Reading a minibinder against a DUF1844 domain-containing protein, one round at a time

The target is a DUF1844 domain-containing protein, and the binder is a minibinder of 76 residues.

Target sequence: MSQEPSTKDEQLFIYLVGTFQSSAWVALGKAKNPMTDKIERNLDQASFYIDLLDMMQTKMKGNLTEYEEQVLINAVSDLKLNYIEEKKKPDESSEPEQETKQSSEDKSGEEE

Starting binder, the first lead: SAFNEFLEQLLFDAFIAMENLRRMREAGIDNKELIQFSKDFIYFVIDYVEEVAEDPTLIKYQKKLKRQLEEWEAQN

Folding the sequences together gives this model.
């Protein structure tokens, strides 16, 4: 006989994870915003959604099915890796917007 | 404005819920309660934004959301 976990609770959990995960992917610029149809990057917003998923992983530990836990672990890991990669992209060094706008500490301490 | 940013966030969340409806159908998930919750939330956002939004861009997004939900409901 098949031993099936509760699909209702799993579906509710996956829905919640999917909501934050989708929001995080959009904020990373890795998925089109379904409202605007644009690809836009907002790393602070991405970090917020990733923190939400990470908090869920921590607070719900020990109360998830193996499938639920695996899904959440994979989501957080994939999103964190992509966040790190997006933060390290050359656009920080090849996006002179801050230096062009003199946003590099014009107030008191300038480097160069 | 702060209110328009709130409406935009509300619409975004509803578009994500619309994507969740599509993903559930593609995955063969037939959780009637979750499906109805998603539809109720999307309809709430559609109706609320229609009532209070003055920004034409937000109204355009609301109409897009309404069309997408209607199309999803028409599929079988």

Every structure and every outcome below is computed, not measured, so real experiments could disagree with the effects described.

1. What would you expect from tryptophan in place of Phe15 together with tyrosine in place of Asn20, both on the binder's first helix? In the starting design, Phe15 rests against the target's Pro34 and Met35, while Asn20 lies on the target's Tyr15 and hydrogen-bonds to its Thr19. The predicted effect is negative, and the starting design remains the current lead. The model finds no clear placement for either new side chain. Tryptophan's extra bulk may be hard to fit where phenylalanine sat, but this round cannot separate the two substitutions.

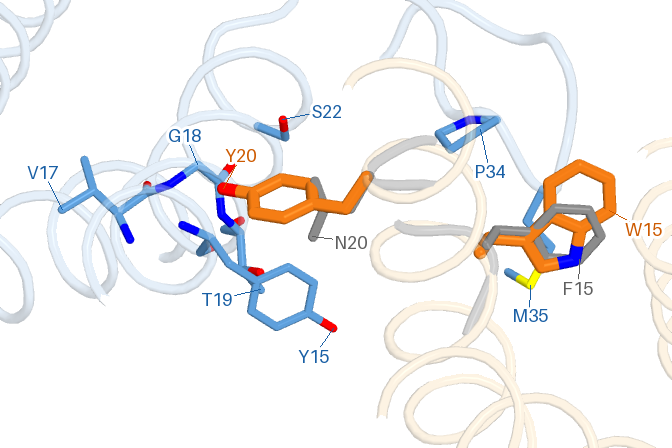
Tryptophan in place of Phe15 and tyrosine in place of Asn20, laid onto the earlier design's pose, near the target's Tyr15, Thr19, Pro34 and Met35, with old side chains gray, new ones orange and target residues blue. The close-ups each come from a single predicted structure, whose polar contacts are dashed; the text goes by what most predictions agree on, which may be fewer bonds.

2. Suppose the same stretch of helix gets slimmer side chains: methionine in place of Phe15 and valine in place of Ile16. Phe15 covers the target's Pro34 and Met35, and its neighbor Ile16 touches the target's Ser22 and Pro34. Does staying oily suffice? The predicted effect is strongly negative, so the lead is unchanged. Neither new residue settles into a reliable position. Both replacements are still hydrophobic, so the loss of phenylalanine's flat ring is one possible reason.

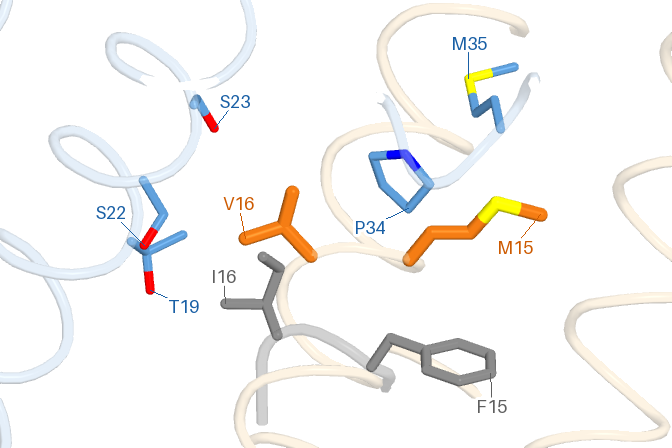
Methionine in place of Phe15 and valine in place of Ile16, near the target's Thr19, Ser22, Pro34 and Met35.

3. Can this interface take two new positive charges? The round puts lysine in place of Ala17 on the first helix and lysine in place of Leu34 on the second. Ala17 only grazes the target's Tyr15, whereas Leu34 sits against the target's Gln11, Leu12 and Tyr15. The predicted effect is negative, and the current lead stays. No dependable contacts can be read for either lysine. A charge at position 34 would probably be a poor match for the oily and aromatic surface there, though the pair was tried only together.

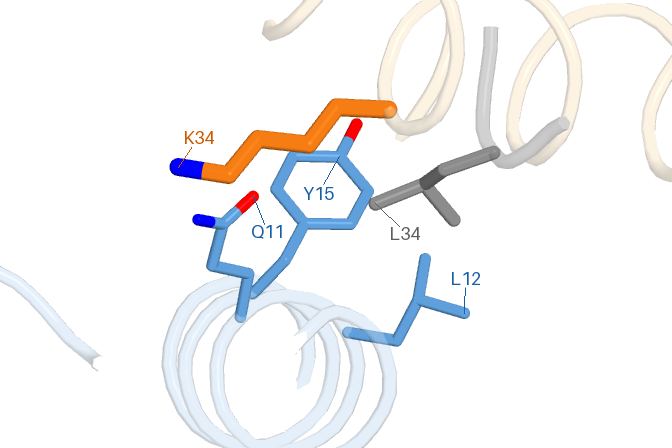
Lysine in place of Leu34, near the target's Gln11, Leu12 and Tyr15.

4. Now consider two gentle changes on the first helix: tyrosine in place of Phe12 and valine in place of Ile16. Phe12 nestles among the target's Ser23, Val26, Asn33 and Met35, and Ile16 touches the target's Ser22 and Pro34. Will either matter? The predicted effect is neutral, and the lead is kept as it was. Tyr12 holds all of Phe12's contacts and adds the target's Pro34, while Val16 shifts to the target's Thr19. Keeping an aromatic ring at position 12 likely preserves the fit. Valine at 16 is tolerated here, which casts more suspicion on Met15 in round 2.

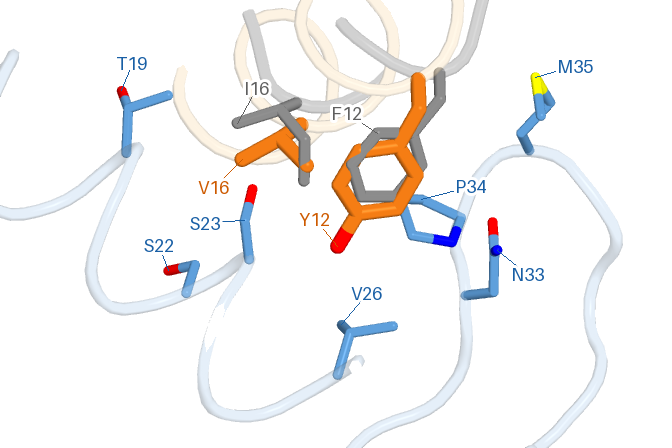
Tyrosine in place of Phe12 and valine in place of Ile16, near the target's Thr19, Ser23, Val26, Asn33, Pro34 and Met35.

5. What if position 12 receives histidine in place of Phe12, while aspartate takes the place of Glu8 one turn earlier? Phe12 fills the same group of target residues as before, and Glu8 lies along the target's Met35. The predicted effect is negative, leaving the current lead in place. The model gives no trustworthy position for His12 or Asp8. Histidine has a ring too, but a smaller and more polar one than phenylalanine, which may suit the target's Val26 and Met35 less well. Shortening Glu8 could also contribute.

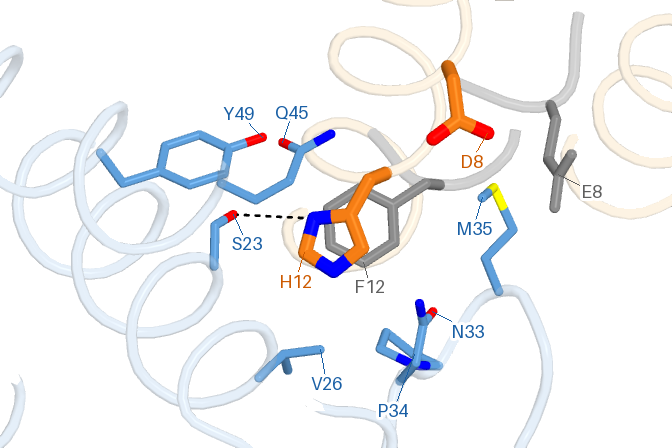
Histidine in place of Phe12 and aspartate in place of Glu8, near the target's Ser23, Val26, Asn33 and Met35.

6. Does the sign of the charge at position 8 matter? This round sets arginine in place of Glu8, along with asparagine in place of Ser1 at the binder's loose start. Glu8 rests on the target's Met35, and Ser1 has no lasting contact with the target. The predicted effect is neutral, so the lead does not change. Arg8 still lies against Met35, and Asn1 touches nothing steadily. Since methionine is uncharged, the contact probably depends on the length of the side chain more than on its charge.

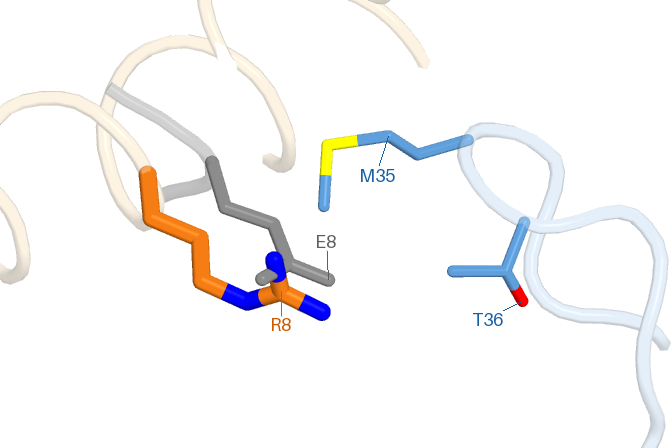
Arginine in place of Glu8, near the target's Met35 and Thr36.

7. How much can two residues with little target contact matter? Asparagine goes in place of Leu11 on the first helix, and glutamine in place of Asp30 in the loop after it. Leu11 makes only slight contact with the target's Met35, and Asp30 makes no steady contact at all. The predicted effect is negative, and the current lead stands. Neither replacement is placed with any certainty. The contacts do not account for this result; swapping an oily residue for a polar one at position 11 is a possible cause, but not one this round isolates.

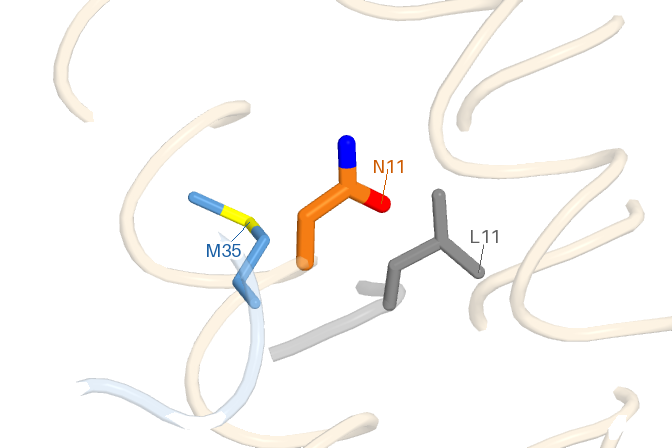
Asparagine in place of Leu11, near the target's Met35.

8. Would more surface on the first helix help? Methionine comes in place of Glu8 and tyrosine in place of Ile16. Glu8 lies on the target's Met35, and Ile16 touches the target's Ser22 and Pro34. The predicted effect is negative, and the lead remains the starting design. Both new side chains lack a settled pose. Position 16 accepted the smaller valine in round 4, so the much larger tyrosine may simply be too big there, although Met8 cannot be cleared of blame.

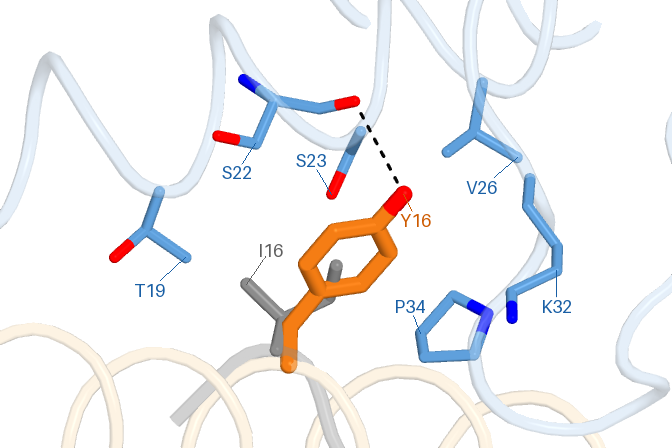
Tyrosine in place of Ile16, near the target's Thr19, Ser22, Val26 and Pro34.

9. Look next at the area around the target's Tyr15. The substitutions are tyrosine in place of Asn20, seen before in round 1, and isoleucine in place of Ser38 on the second helix. Asn20 touches Tyr15 and hydrogen-bonds to the target's Thr19, while Ser38 hardly reaches Tyr15. Is the hydrogen bond worth more than added bulk? The predicted effect is positive, and the current lead now carries Tyr20 and Ile38. Both pack against the target's Tyr15, and the bond to Thr19 is gone. More hydrophobic contact with that ring probably outweighs the lost bond, with credit shared between the two.

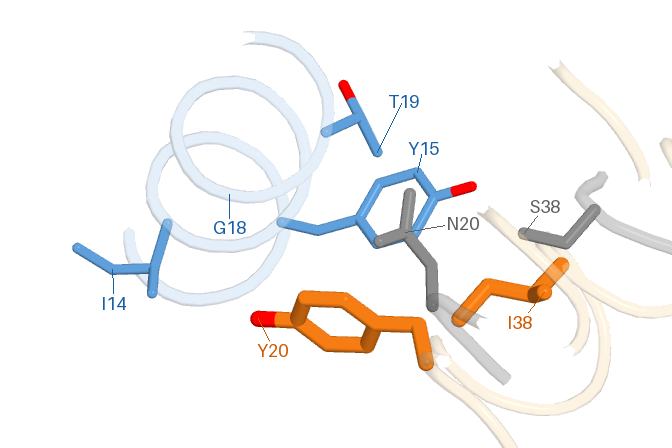
Tyrosine in place of Asn20 and isoleucine in place of Ser38, near the target's Ile14, Tyr15 and Thr19.

10. From this new lead, what follows from tyrosine in place of Leu11 and asparagine in place of Phe37? Leu11 brushes the target's Met35, while Phe37, on the second helix, packs against the target's Leu12 and Tyr15. The predicted effect is strongly negative, and the lead with Tyr20 and Ile38 is retained. Neither newcomer has a position worth trusting. Asparagine is smaller and more polar than phenylalanine, so it likely gives Leu12 and Tyr15 a poorer partner, but the change at Leu11 may share the damage.

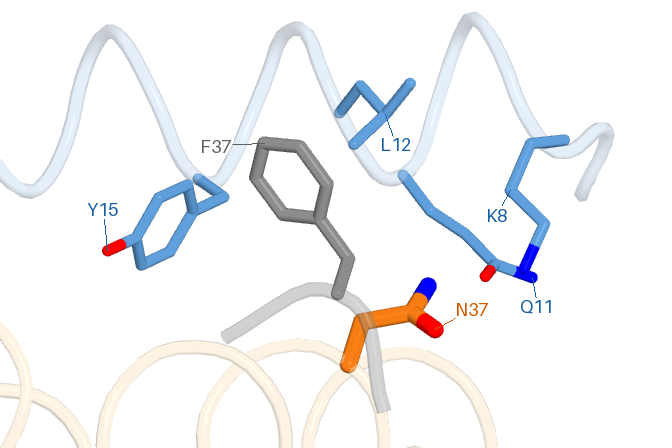
Asparagine in place of Phe37, near the target's Lys8, Gln11, Leu12 and Tyr15.

11. Is an oily side chain without a ring enough at position 12? Isoleucine stands in place of Phe12, and threonine in place of the recently added Ile38. Phe12 touches the target's Ser23, Val26, Asn33 and Met35, and Ile38 packs on the target's Tyr15. The predicted effect is strongly negative, so both original residues stay in the lead. The model cannot place either replacement convincingly. Losing the aromatic ring at 12 is a likely factor, in keeping with tyrosine's harmless showing there, and the more polar threonine may add to the loss.

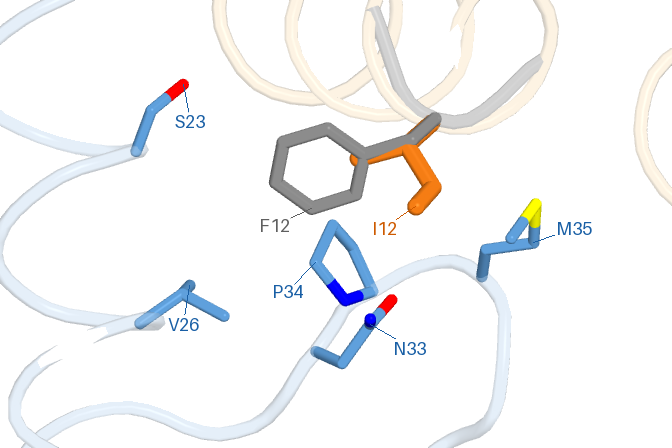
Isoleucine in place of Phe12, laid onto the earlier design's pose, near the target's Ser23, Val26, Asn33, Pro34 and Met35.

12. Position 11 returns, this time with phenylalanine in place of Leu11, joined by leucine in place of Arg23 further along the first helix. Leu11 makes light contact with the target's Met35, and Arg23 is barely in reach of the target's Ser22. Can such marginal residues be exchanged freely? The predicted effect is strongly negative, and the current lead holds. No firm placement emerges for either residue. Contacts this slight do not explain so large a drop, and the cause stays open.

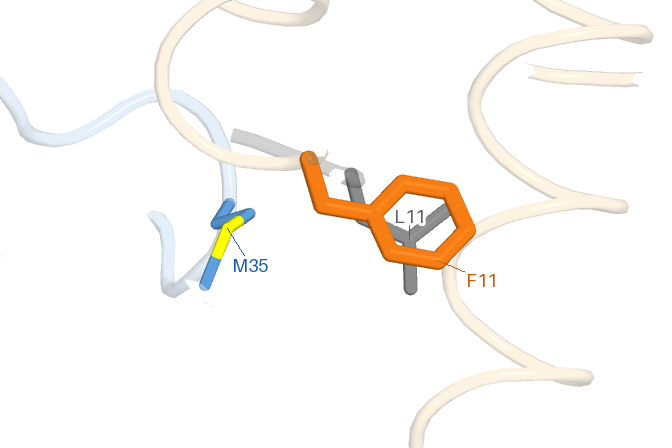
Phenylalanine in place of Leu11, near the target's Met35.

13. Lysine has been tried at position 34; how about the opposite charge? Aspartate goes in place of Leu34 and also in place of Glu8. In the current lead, Leu34 packs on the target's Tyr15, and Glu8 on the target's Met35. The predicted effect is strongly negative, and the lead is not replaced. Both aspartates lack a clear pose. With lysine and aspartate each part of a losing pair, charge of either sign looks unsuited to position 34, though Asp8 was also present in losing round 5.

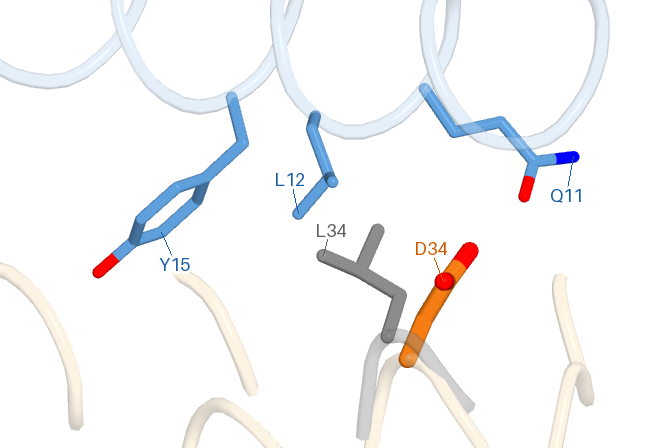
Aspartate in place of Leu34, laid onto the earlier design's pose, near the target's Gln11, Leu12 and Tyr15.

14. What if position 34 stays oily but grows, with phenylalanine in place of Leu34, while lysine comes in place of Phe15? Leu34 lies against the target's Tyr15, and Phe15 against the target's Pro34 and Met35. The predicted effect is strongly negative, and the current lead survives. Neither side chain finds a confident position. Lysine gives up the ring and brings a charge to an oily contact, which is a probable reason, but Phe34 may also be too large.

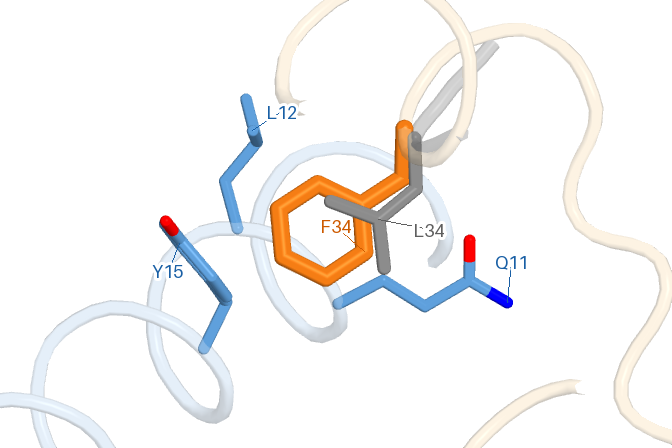
Phenylalanine in place of Leu34, laid onto the earlier design's pose, near the target's Gln11, Leu12 and Tyr15.

15. And if position 34 shrinks instead? Valine is set in place of Leu34, and leucine in place of Tyr61 on the third helix. Leu34 packs on the target's Tyr15, and Tyr61 touches the target's Met35 and Thr36. The predicted effect is negative, so the lead keeps both older residues. This time the new contacts are readable: Val34 only skims the target's Gln11 and has let go of Tyr15, while Leu61 keeps Met35 but loses Thr36. Both side chains are smaller than the ones they replace, and probably cover less of the target.

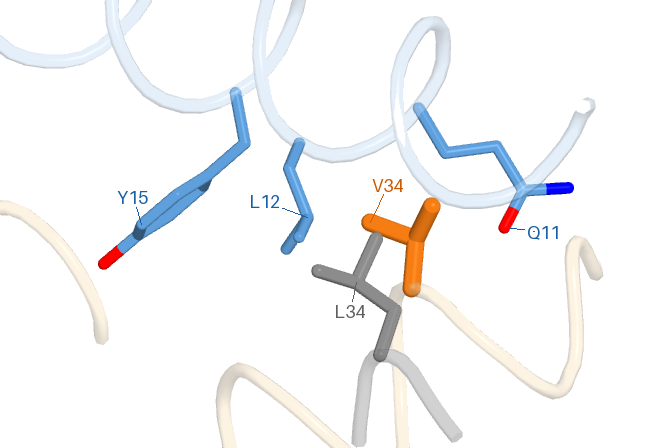
Valine in place of Leu34, near the target's Gln11, Leu12 and Tyr15.

16. Consider two small polar adjustments on the first helix: serine in place of Ala17 and glutamine in place of Glu19. Ala17 scarcely touches the target's Tyr15, and Glu19 rests on the target's Pro34. Can changes this modest register? The predicted effect is positive, and the current lead gains Ser17 and Gln19. Ser17 now packs on Tyr15 and hydrogen-bonds to it, while Gln19 keeps its contact with Pro34. The new hydrogen bond is a plausible source of the gain, though removing Glu19's charge could matter too.

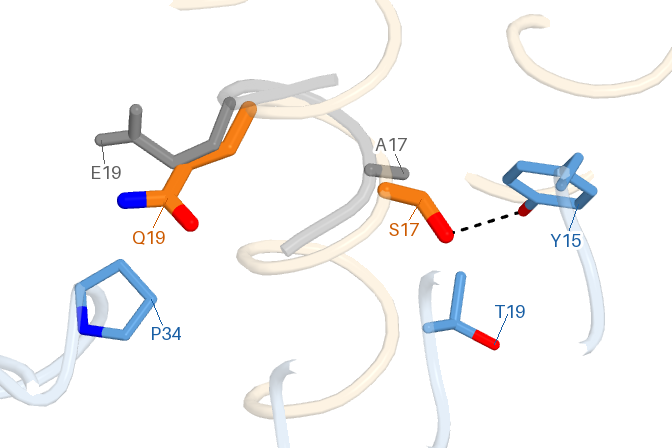
Serine in place of Ala17 and glutamine in place of Glu19, near the target's Tyr15, Thr19 and Pro34.

17. Here one substitution adds bulk and the other undoes a recent change: phenylalanine in place of Asp13, and alanine in place of Ser17. Asp13 barely meets the target's Ser23 and Tyr49, while Ser17 packs on and hydrogen-bonds to the target's Tyr15. Which side of the trade weighs more? The predicted effect is positive, and the lead now has Phe13 and Ala17. Phe13 packs on the target's Thr19 and Tyr49. In exchange, Ala17 falls back to a faint touch on Tyr15, the binder's Gln9 loses its hydrogen bond to the target's Gln45, and Glu33 loses its contact with the target's Lys8. The new aromatic contact probably outweighs these losses.

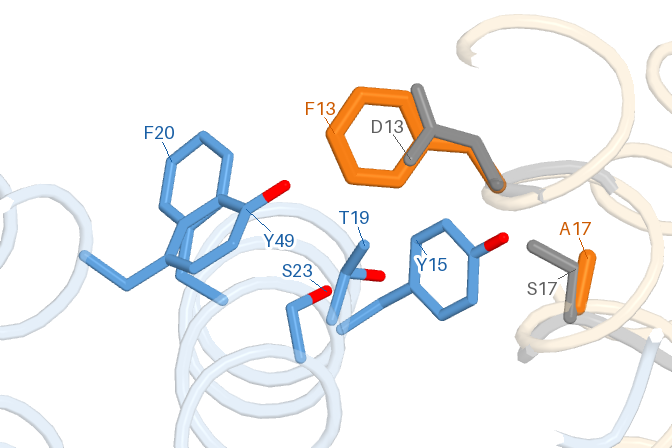
Phenylalanine in place of Asp13 and alanine in place of Ser17, with the old binder laid onto the new pose, near the target's Tyr15, Thr19, Ser23 and Tyr49.

18. Would trading an oily contact for a charged one, and a charged one for an oily one, balance out? Glutamate takes the place of Phe37, and phenylalanine the place of Lys64 on the third helix. Phe37 packs on the target's Leu12 and Tyr15. Lys64 forms a salt bridge with the target's Asp37, and its side chain hydrogen-bonds to the backbone of the target's Met35. The predicted effect is strongly negative, and the lead is unchanged. Glu37 does gain a salt bridge with the target's Lys8, but Phe64 barely meets Pro34 and Met35, and the binder's Leu34 loses Tyr15. One new salt bridge likely cannot repay all of that.

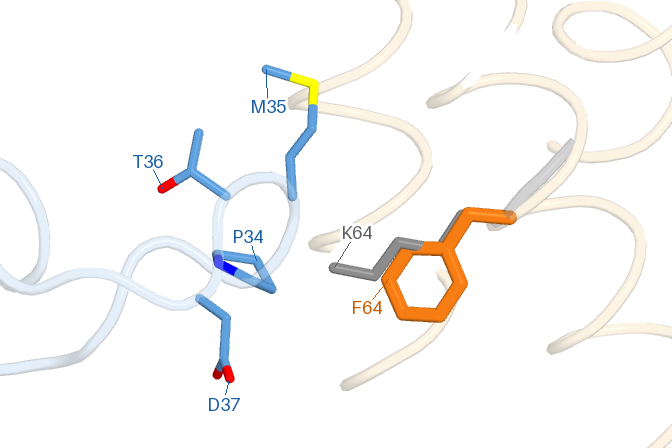
Phenylalanine in place of Lys64, near the target's Pro34, Met35, Thr36 and Asp37.

The best design overall is therefore the lead from round 17. It differs from the start by Phe13, Gln19, Tyr20 and Ile38, and its predicted standing is far better than that of the starting design.

Final binder: SAFNEFLEQLLFFAFIAMQYLRRMREAGIDNKELIQFIKDFIYFVIDYVEEVAEDPTLIKYQKKLKRQLEEWEAQN

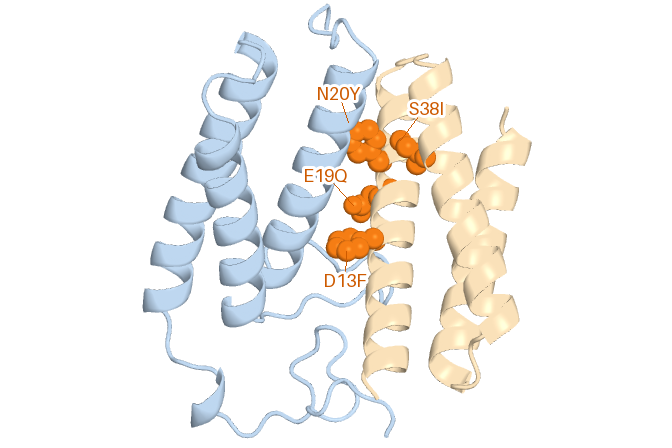
The whole final complex, with the target in pale blue, the binder in pale orange, and the side chains that differ from the start as orange spheres.

What, then, does this target want from a binder? The predictions favor a broad oily and aromatic face, with a few polar contacts at its edges.

On the first helix, position 12 favors an aromatic ring among the target's Ser23, Val26, Asn33 and Met35: phenylalanine and tyrosine both serve, while histidine and isoleucine appear only in losing pairs. Phe15, against Pro34 and Met35, is best left alone, since tryptophan, methionine and lysine all came with losses. Position 16 accepts isoleucine or valine, but perhaps not tyrosine. Phe13 appears to add useful contact with Thr19 and Tyr49. Position 8 tolerates glutamate or arginine over Met35.

Around the target's Tyr15, the predictions favor Tyr20, Leu34, Phe37 and Ile38. Position 34 seems particular: lysine, aspartate, phenylalanine and valine all sat in losing rounds. At 37, asparagine and glutamate both accompanied large losses. On the third helix, Lys64 suits Asp37 and the backbone of Met35, and Tyr61 covers Met35 and Thr36.

The things to avoid are charges placed against the oily patches, and smaller or more polar stand-ins for the central aromatic residues. Leu11 also deserves caution, because every round that changed it lost, even though its contact with the target is slight. Nearly all of these lessons come from paired substitutions, so the blame or credit for any single residue remains tentative.